# Reshaping a nanobody against a deer UPAR/Ly6 domain-containing protein

The target, a UPAR/Ly6 domain-containing protein from Cervidae: MILLPIVLMTLECFQCYRVNASGVCESRGGTCQTKENQQCFLRKIYEGGKLSYGHQGCSQLCIPMKLFNLNITVEYKCCQDSPLCNKF

The starting nanobody, numbered sequentially like the target: DVQLQESGGGSVQAGGSLTLSCTASGLSSNFYTMGWYRQAPGKERELIATIFPNGTKQYKDSVQGRFIITRDNTGDNTKSTVTLQMNRLKPEDTAVYYCNTQDLLYFEQTWGQGTRVTVSS

Every structure and outcome here was predicted by computer, and none was measured.

## The CDR2 and CDR3 contacts

The first mutant changed the binder by F52M+N54Y+L105V. F52 had packed against target I63, M65 and Y76, N54 against target L67, and L105 against target I45 and I72. The calculation strongly disfavored it. No reliable pose emerged, and no single swap could be blamed, so the starting design remained the template.

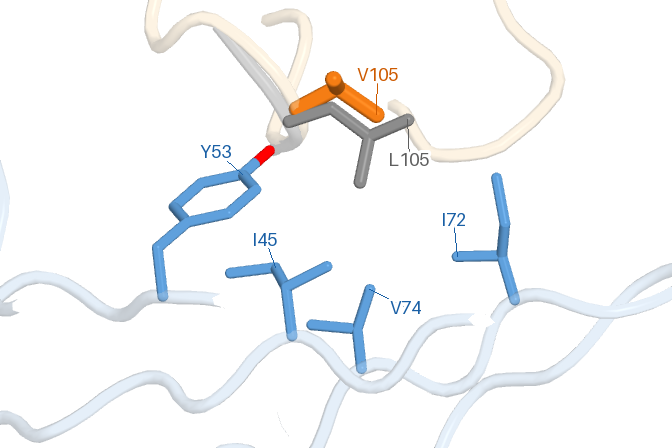
L105V laid onto the earlier design's pose near target I45, Y53 and I72, with the old side chain gray, the new one orange and target residues blue. These views use one predicted model apiece and draw its polar contacts as dashes; the discussion ignores those that don't recur across predictions.

T56M+L105V+F107M altered L105 again, along with T56, which touched target M65, and F107, which touched target H55. It ranked worse. M56 shifted to target I63 and M107 added target Y17. V105 kept a backbone hydrogen bond to target Y53 but lost the leucine's packing, probably because valine is shorter.

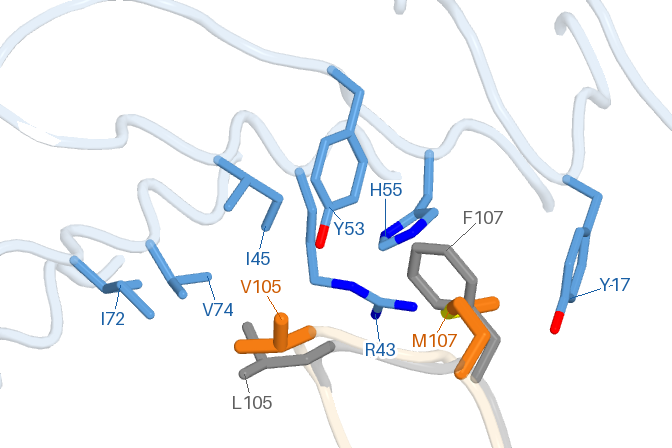
L105V and F107M near target Y17, I45, H55 and I72.

Q102I replaced a glutamine resting on target L61 and was predicted to diminish binding. The complex could not be modelled with confidence. Isoleucine might seem a natural partner for leucine, but this position may need a flexible, polar side chain.

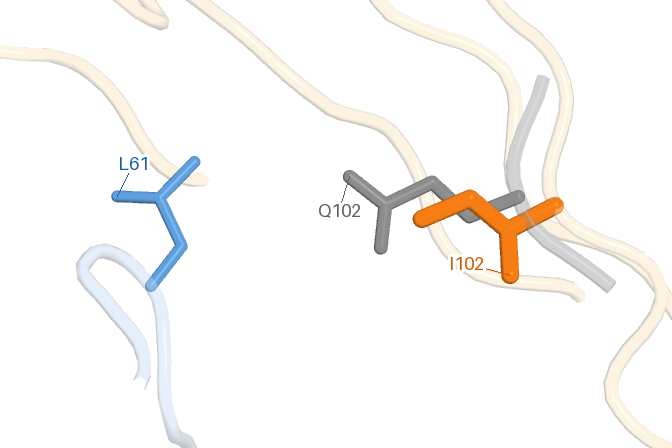
Q102I beside target L61.

In S29F+T33V+F52Y, the first swap lay outside the steady contacts, the second replaced a threonine grazing target L61, and the third added a hydroxyl to the ring against target I63, M65 and Y76. The mutant was disfavored. Neither F29 nor V33 held a contact, and Y52 lost target I63, a possible cost.

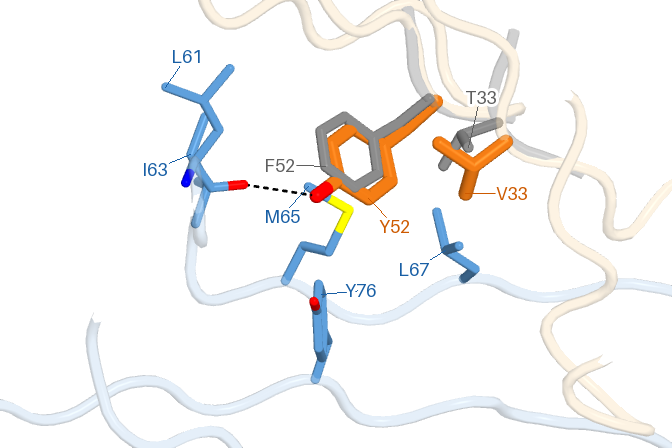
F52Y and T33V near target L61, I63, M65 and Y76.

F52Y+Q102W+F107L paired that tyrosine with swaps at the contacts to target L61 and H55. It ranked far worse, with no trustworthy pose. Tryptophan may have been too bulky at 102, though it was not tested alone.

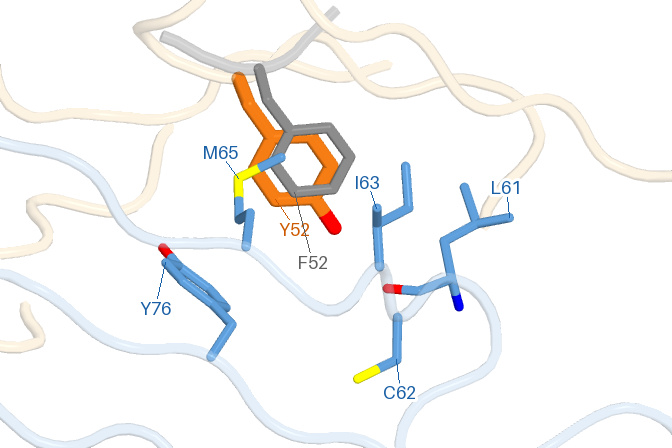
F52Y near target L61, I63, M65 and Y76.

## The CDR3 tip and CDR1

Y106R replaced a tyrosine that had no steady contact with the target. The swap was predicted to boost binding greatly, and this mutant became the template. R106 only brushed target H55, which does little to explain the gain. Its neighbors now made more contacts, including backbone hydrogen bonds from L104 to target R43 and from L105 to target H55, so arginine may have helped the loop settle.

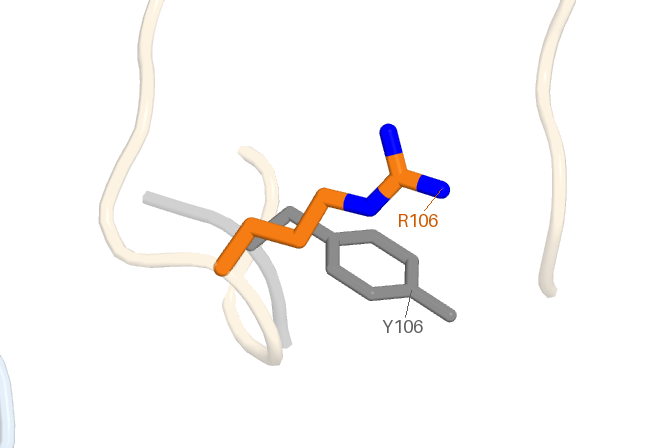
Y106R, with no target residue close enough to be drawn.

T50S+L104F+F107I changed residues lying on target L61, on target R43, and on target Y17, F41 and H55, respectively. The calculation strongly disfavored the combination. I107 kept its partners and F104 added target L67 and Y76, but the backbone bond to target R43 vanished and S50 barely reached target L61. The larger ring may have displaced the loop.

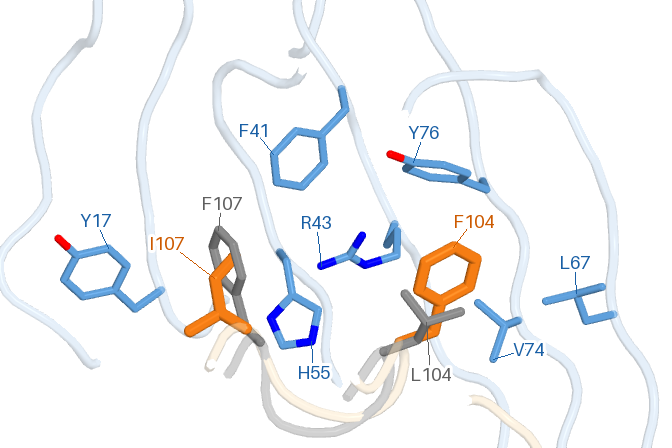
F107I and L104F near target Y17, F41, R43, H55 and Y76.

F31Y+L104E+L105N added polarity at the two CDR3 leucines and at F31, which nestled among target L67, F68, N69, I72 and V74. This mutant ranked far worse and gave no dependable pose. Burying polar groups against largely hydrophobic surfaces is costly, which may have outweighed any attraction between E104 and target R43.

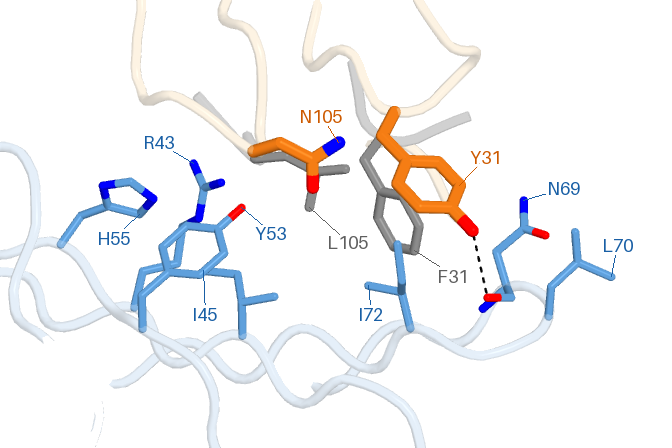
F31Y and L105N near target I45, Y53, H55, N69 and I72.

With F31P+N54D, both residues flanking target L67 changed. Predicted binding fell sharply, and the placement became uncertain. Proline lacks the aromatic surface and constrains the backbone, while aspartate brings charge toward a leucine; either could have hurt.

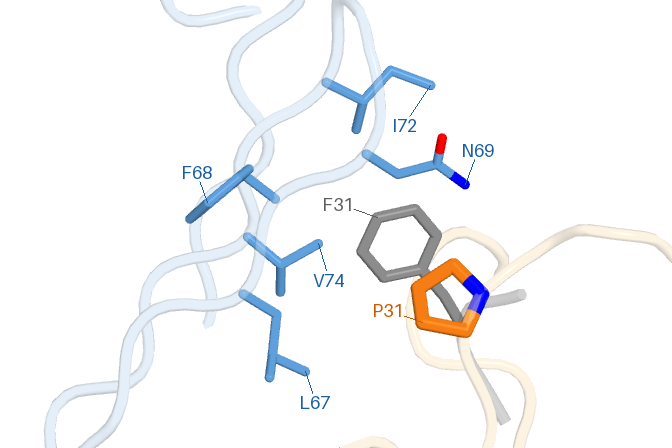
F31P near target L67, F68, N69, I72 and V74.

F31Y+L104G+R106L revisited the CDR1 ring, removed the side chain on target R43 and replaced the arginine near target H55. It was heavily disfavored, again without a credible pose. Losing the leucine's packing and the beneficial arginine together was a plausible cause.

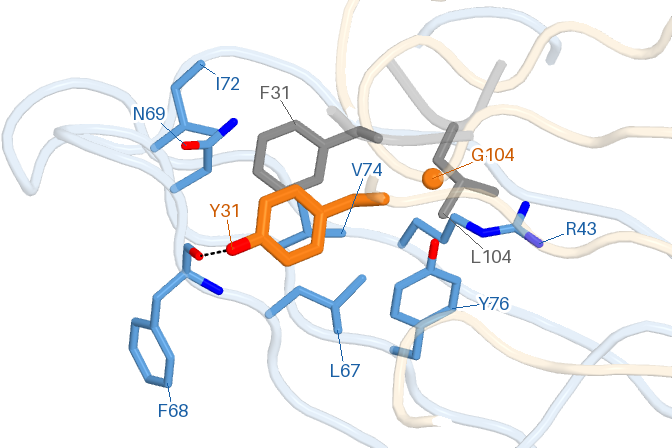
F31Y and L104G near target R43, L67, I72 and V74.

## The faces around target M65 and R43

F52Y+T56I+R106Y altered both residues on target M65 and restored the tyrosine at 106. The mutant ranked far worse. Yet Y52 hydrogen-bonded to the backbone of target L61, I56 kept its contact, Y106 made a backbone bond to target Y17, and binder E44 formed a salt bridge with target K35. These gains did not explain the result; undoing Y106R probably contributed.

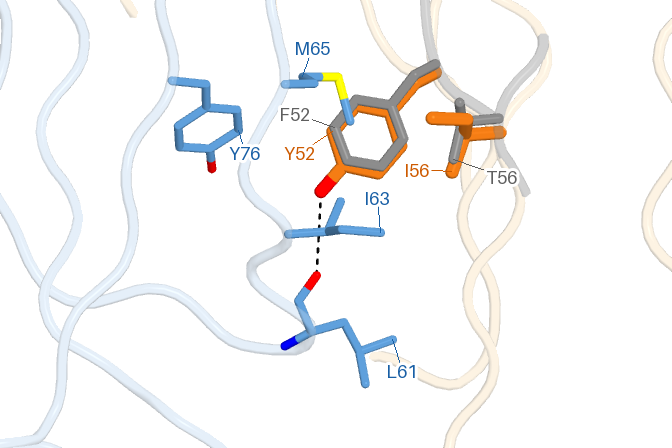
F52Y and T56I near target L61, I63, M65 and Y76.

T33S+F52Y+R106Y repeated two of those swaps and trimmed T33, which had no steady partner in this template. It was predicted to diminish binding. S33 made no contact, Y52 lost target I63, and Y106 skimmed target H55. The missing arginine was again a suspect.

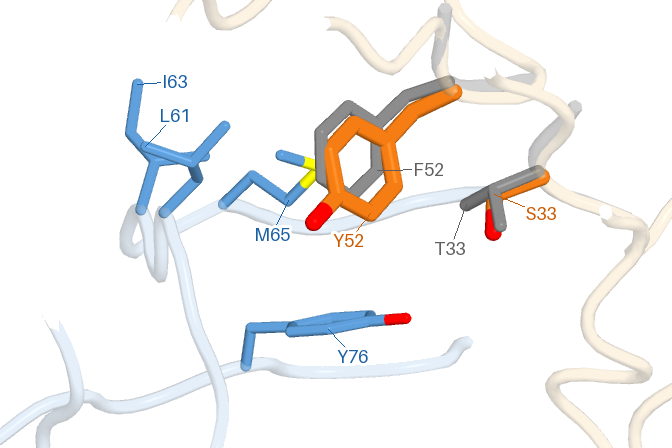
F52Y and T33S near target L61, I63, M65 and Y76.

Q102F changed a glutamine that by now had no stable target contact. The calculation disfavored it. The ring only grazed target R43. As with isoleucine, the loss suggested that glutamine's polarity or flexibility supported the loop.

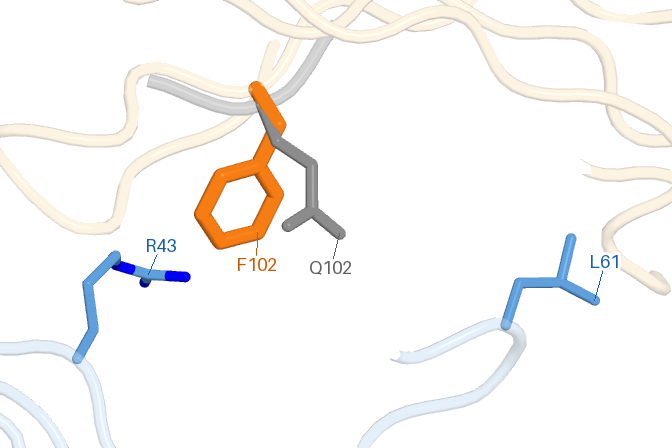
Q102F near target R43 and L61.

N54D+L104V+R106D changed the residues next to target L67, R43 and H55, respectively. It ranked far worse, and no convincing complex was found. Reversing the charge at 106 may have mattered, but the shorter valine and the aspartate at 54 could share the blame.

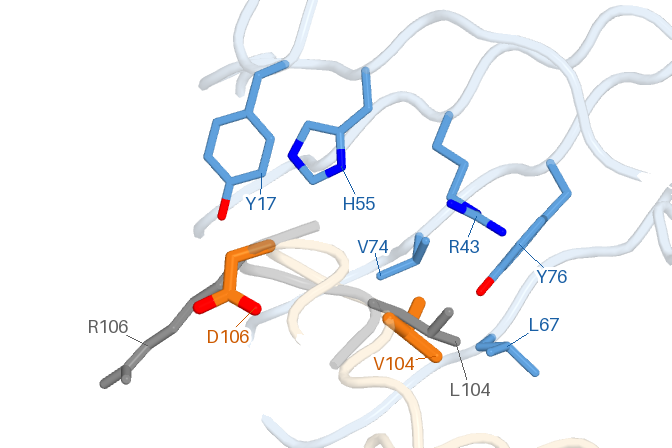
L104V and R106D near target Y17, R43 and H55.

F31Y+F52Y+T56A added hydroxyls to the rings on the target's L67–V74 and I63/M65/Y76 patches and shortened the residue on target M65. Binding was predicted to weaken. Y31 hydrogen-bonded to the backbone of target N69 and I72, and Y52 to that of target C62. However, Y31 left target L67 and F68, and A56 scarcely reached target M65, so the new bonds apparently did not repay the lost packing.

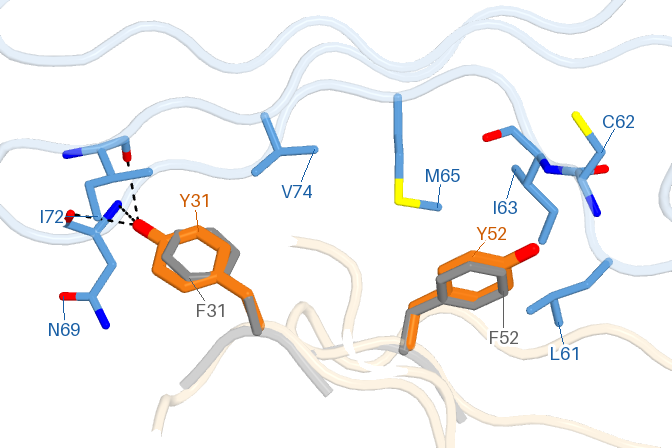
F31Y and F52Y near target C62, I63, M65, N69 and I72.

L105F+F107Q+E108G replaced the leucine on target I45 and I72, the ring on target Y17, F41 and H55, and a glutamate without steady contacts. The mutant was strongly disfavored. Q107 hydrogen-bonded to target Y17 and R43, but F105 lost the backbone bond to target H55, and binder N30, N54 and T56 each lost a packing partner. The whole nanobody may have shifted.

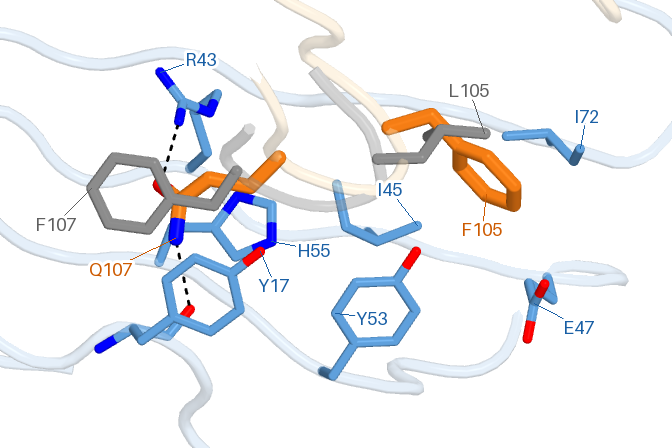
F107Q and L105F near target Y17, R43, I45, Y53 and H55.

## The loop edges and target L61

N30R+P53D+F107G changed an asparagine hydrogen-bonded to target N69, a proline on target L67, and the ring on target Y17, F41 and H55. It ranked better and became the template. R30 kept only the packing, D53 had no steady contact, and G107 lightly touched target Y17, R43 and H55. Elsewhere, binder T33 packed on target L61, and framework R45 and L47 gained backbone bonds to target Q60. Less bulk may have allowed a better overall fit, though no swap could be credited alone.

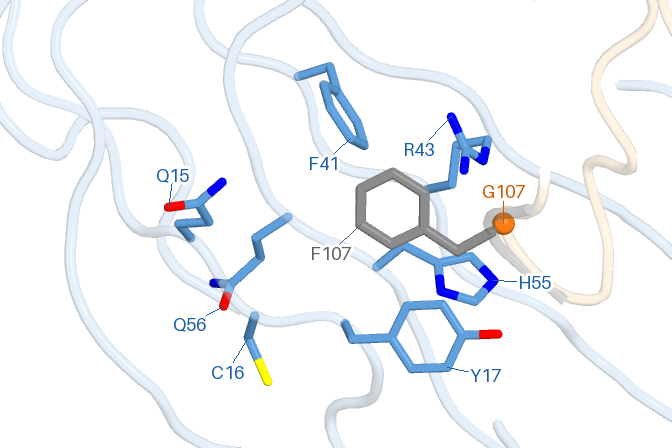
F107G near target Y17, F41, R43 and H55.

T33A+T50G shrank two threonines that packed on target L61. The calculation favored the pair, and both swaps were carried forward. A33 and G50 hardly touched that leucine, but binder Q58 now packed on it and hydrogen-bonded to the backbone of target Q60 and C62. The extra room probably let the target's loop draw closer.

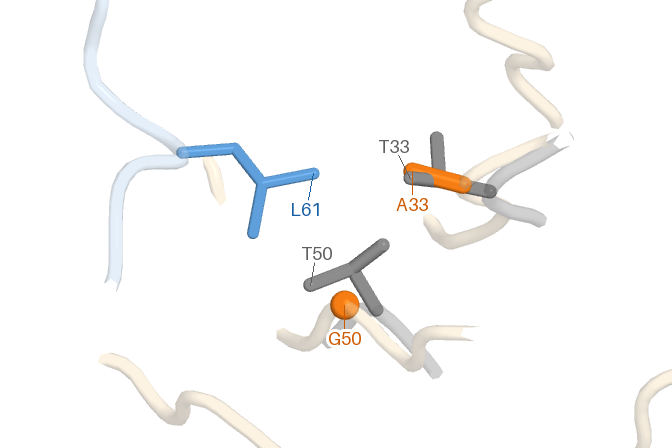
T50G and T33A beside target L61.

G50A added a methyl group where glycine had just brushed target L61. Predicted binding was essentially unchanged, so the template kept G50. Alanine made similarly light contact, suggesting that either small residue fitted.

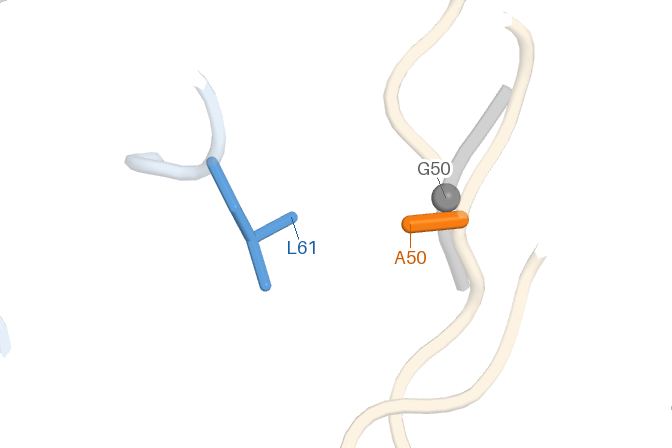
G50A beside target L61.

## The interface as a whole

The best design carried N30R+T33A+T50G+P53D+Y106R+F107G. It ranked far better than the start and had a confidently predicted interface.

Its sequence: DVQLQESGGGSVQAGGSLTLSCTASGLSSRFYAMGWYRQAPGKERELIAGIFDNGTKQYKDSVQGRFIITRDNTGDNTKSTVTLQMNRLKPEDTAVYYCNTQDLLRGEQTWGQGTRVTVSS

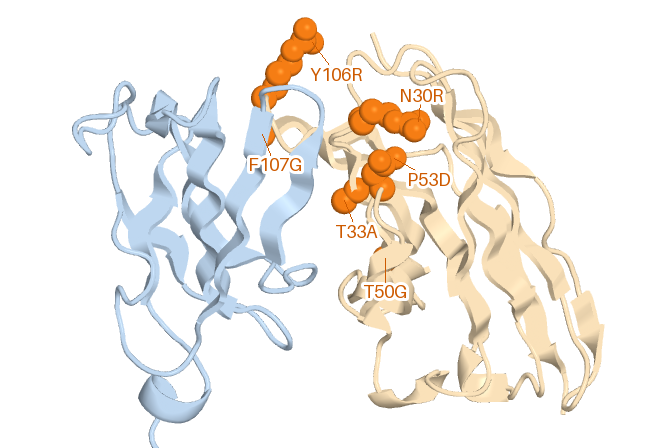
The final complex, with the target pale blue, the binder pale orange and side chains that differ from the start as orange spheres.

The predictions favored a hydrophobic core on the binder: F31 against target L67, F68, N69, I72 and V74; F52 against target L61, I63, M65 and Y76; and leucines at 104 and 105, packing on target R43, Y76, I45 and I72 while making backbone bonds to target R43, Y53 and H55. Every mutant altering these residues ranked worse, although each carried other swaps too.

Around that core, the calculation favored arginine at binder 106, the only gain traced to a single swap, and glutamine at 102. Small side chains at binder 33 and 50 suited target L61, with R45, L47 and Q58 securing the surrounding target loop. Binder N54 and T56 covered target L67, I63 and M65, while R106 and E108 hydrogen-bonded to target Y17. R30, D53 and G107 were favored only as a set.

The predictions argued against hydrophobic side chains at binder 102 and, less conclusively, against resizing the CDR3 leucines, making them polar, or trading the two core phenylalanines for tyrosines. Extra contacts alone were a poor guide to predicted binding, and both later gains involved removing bulk.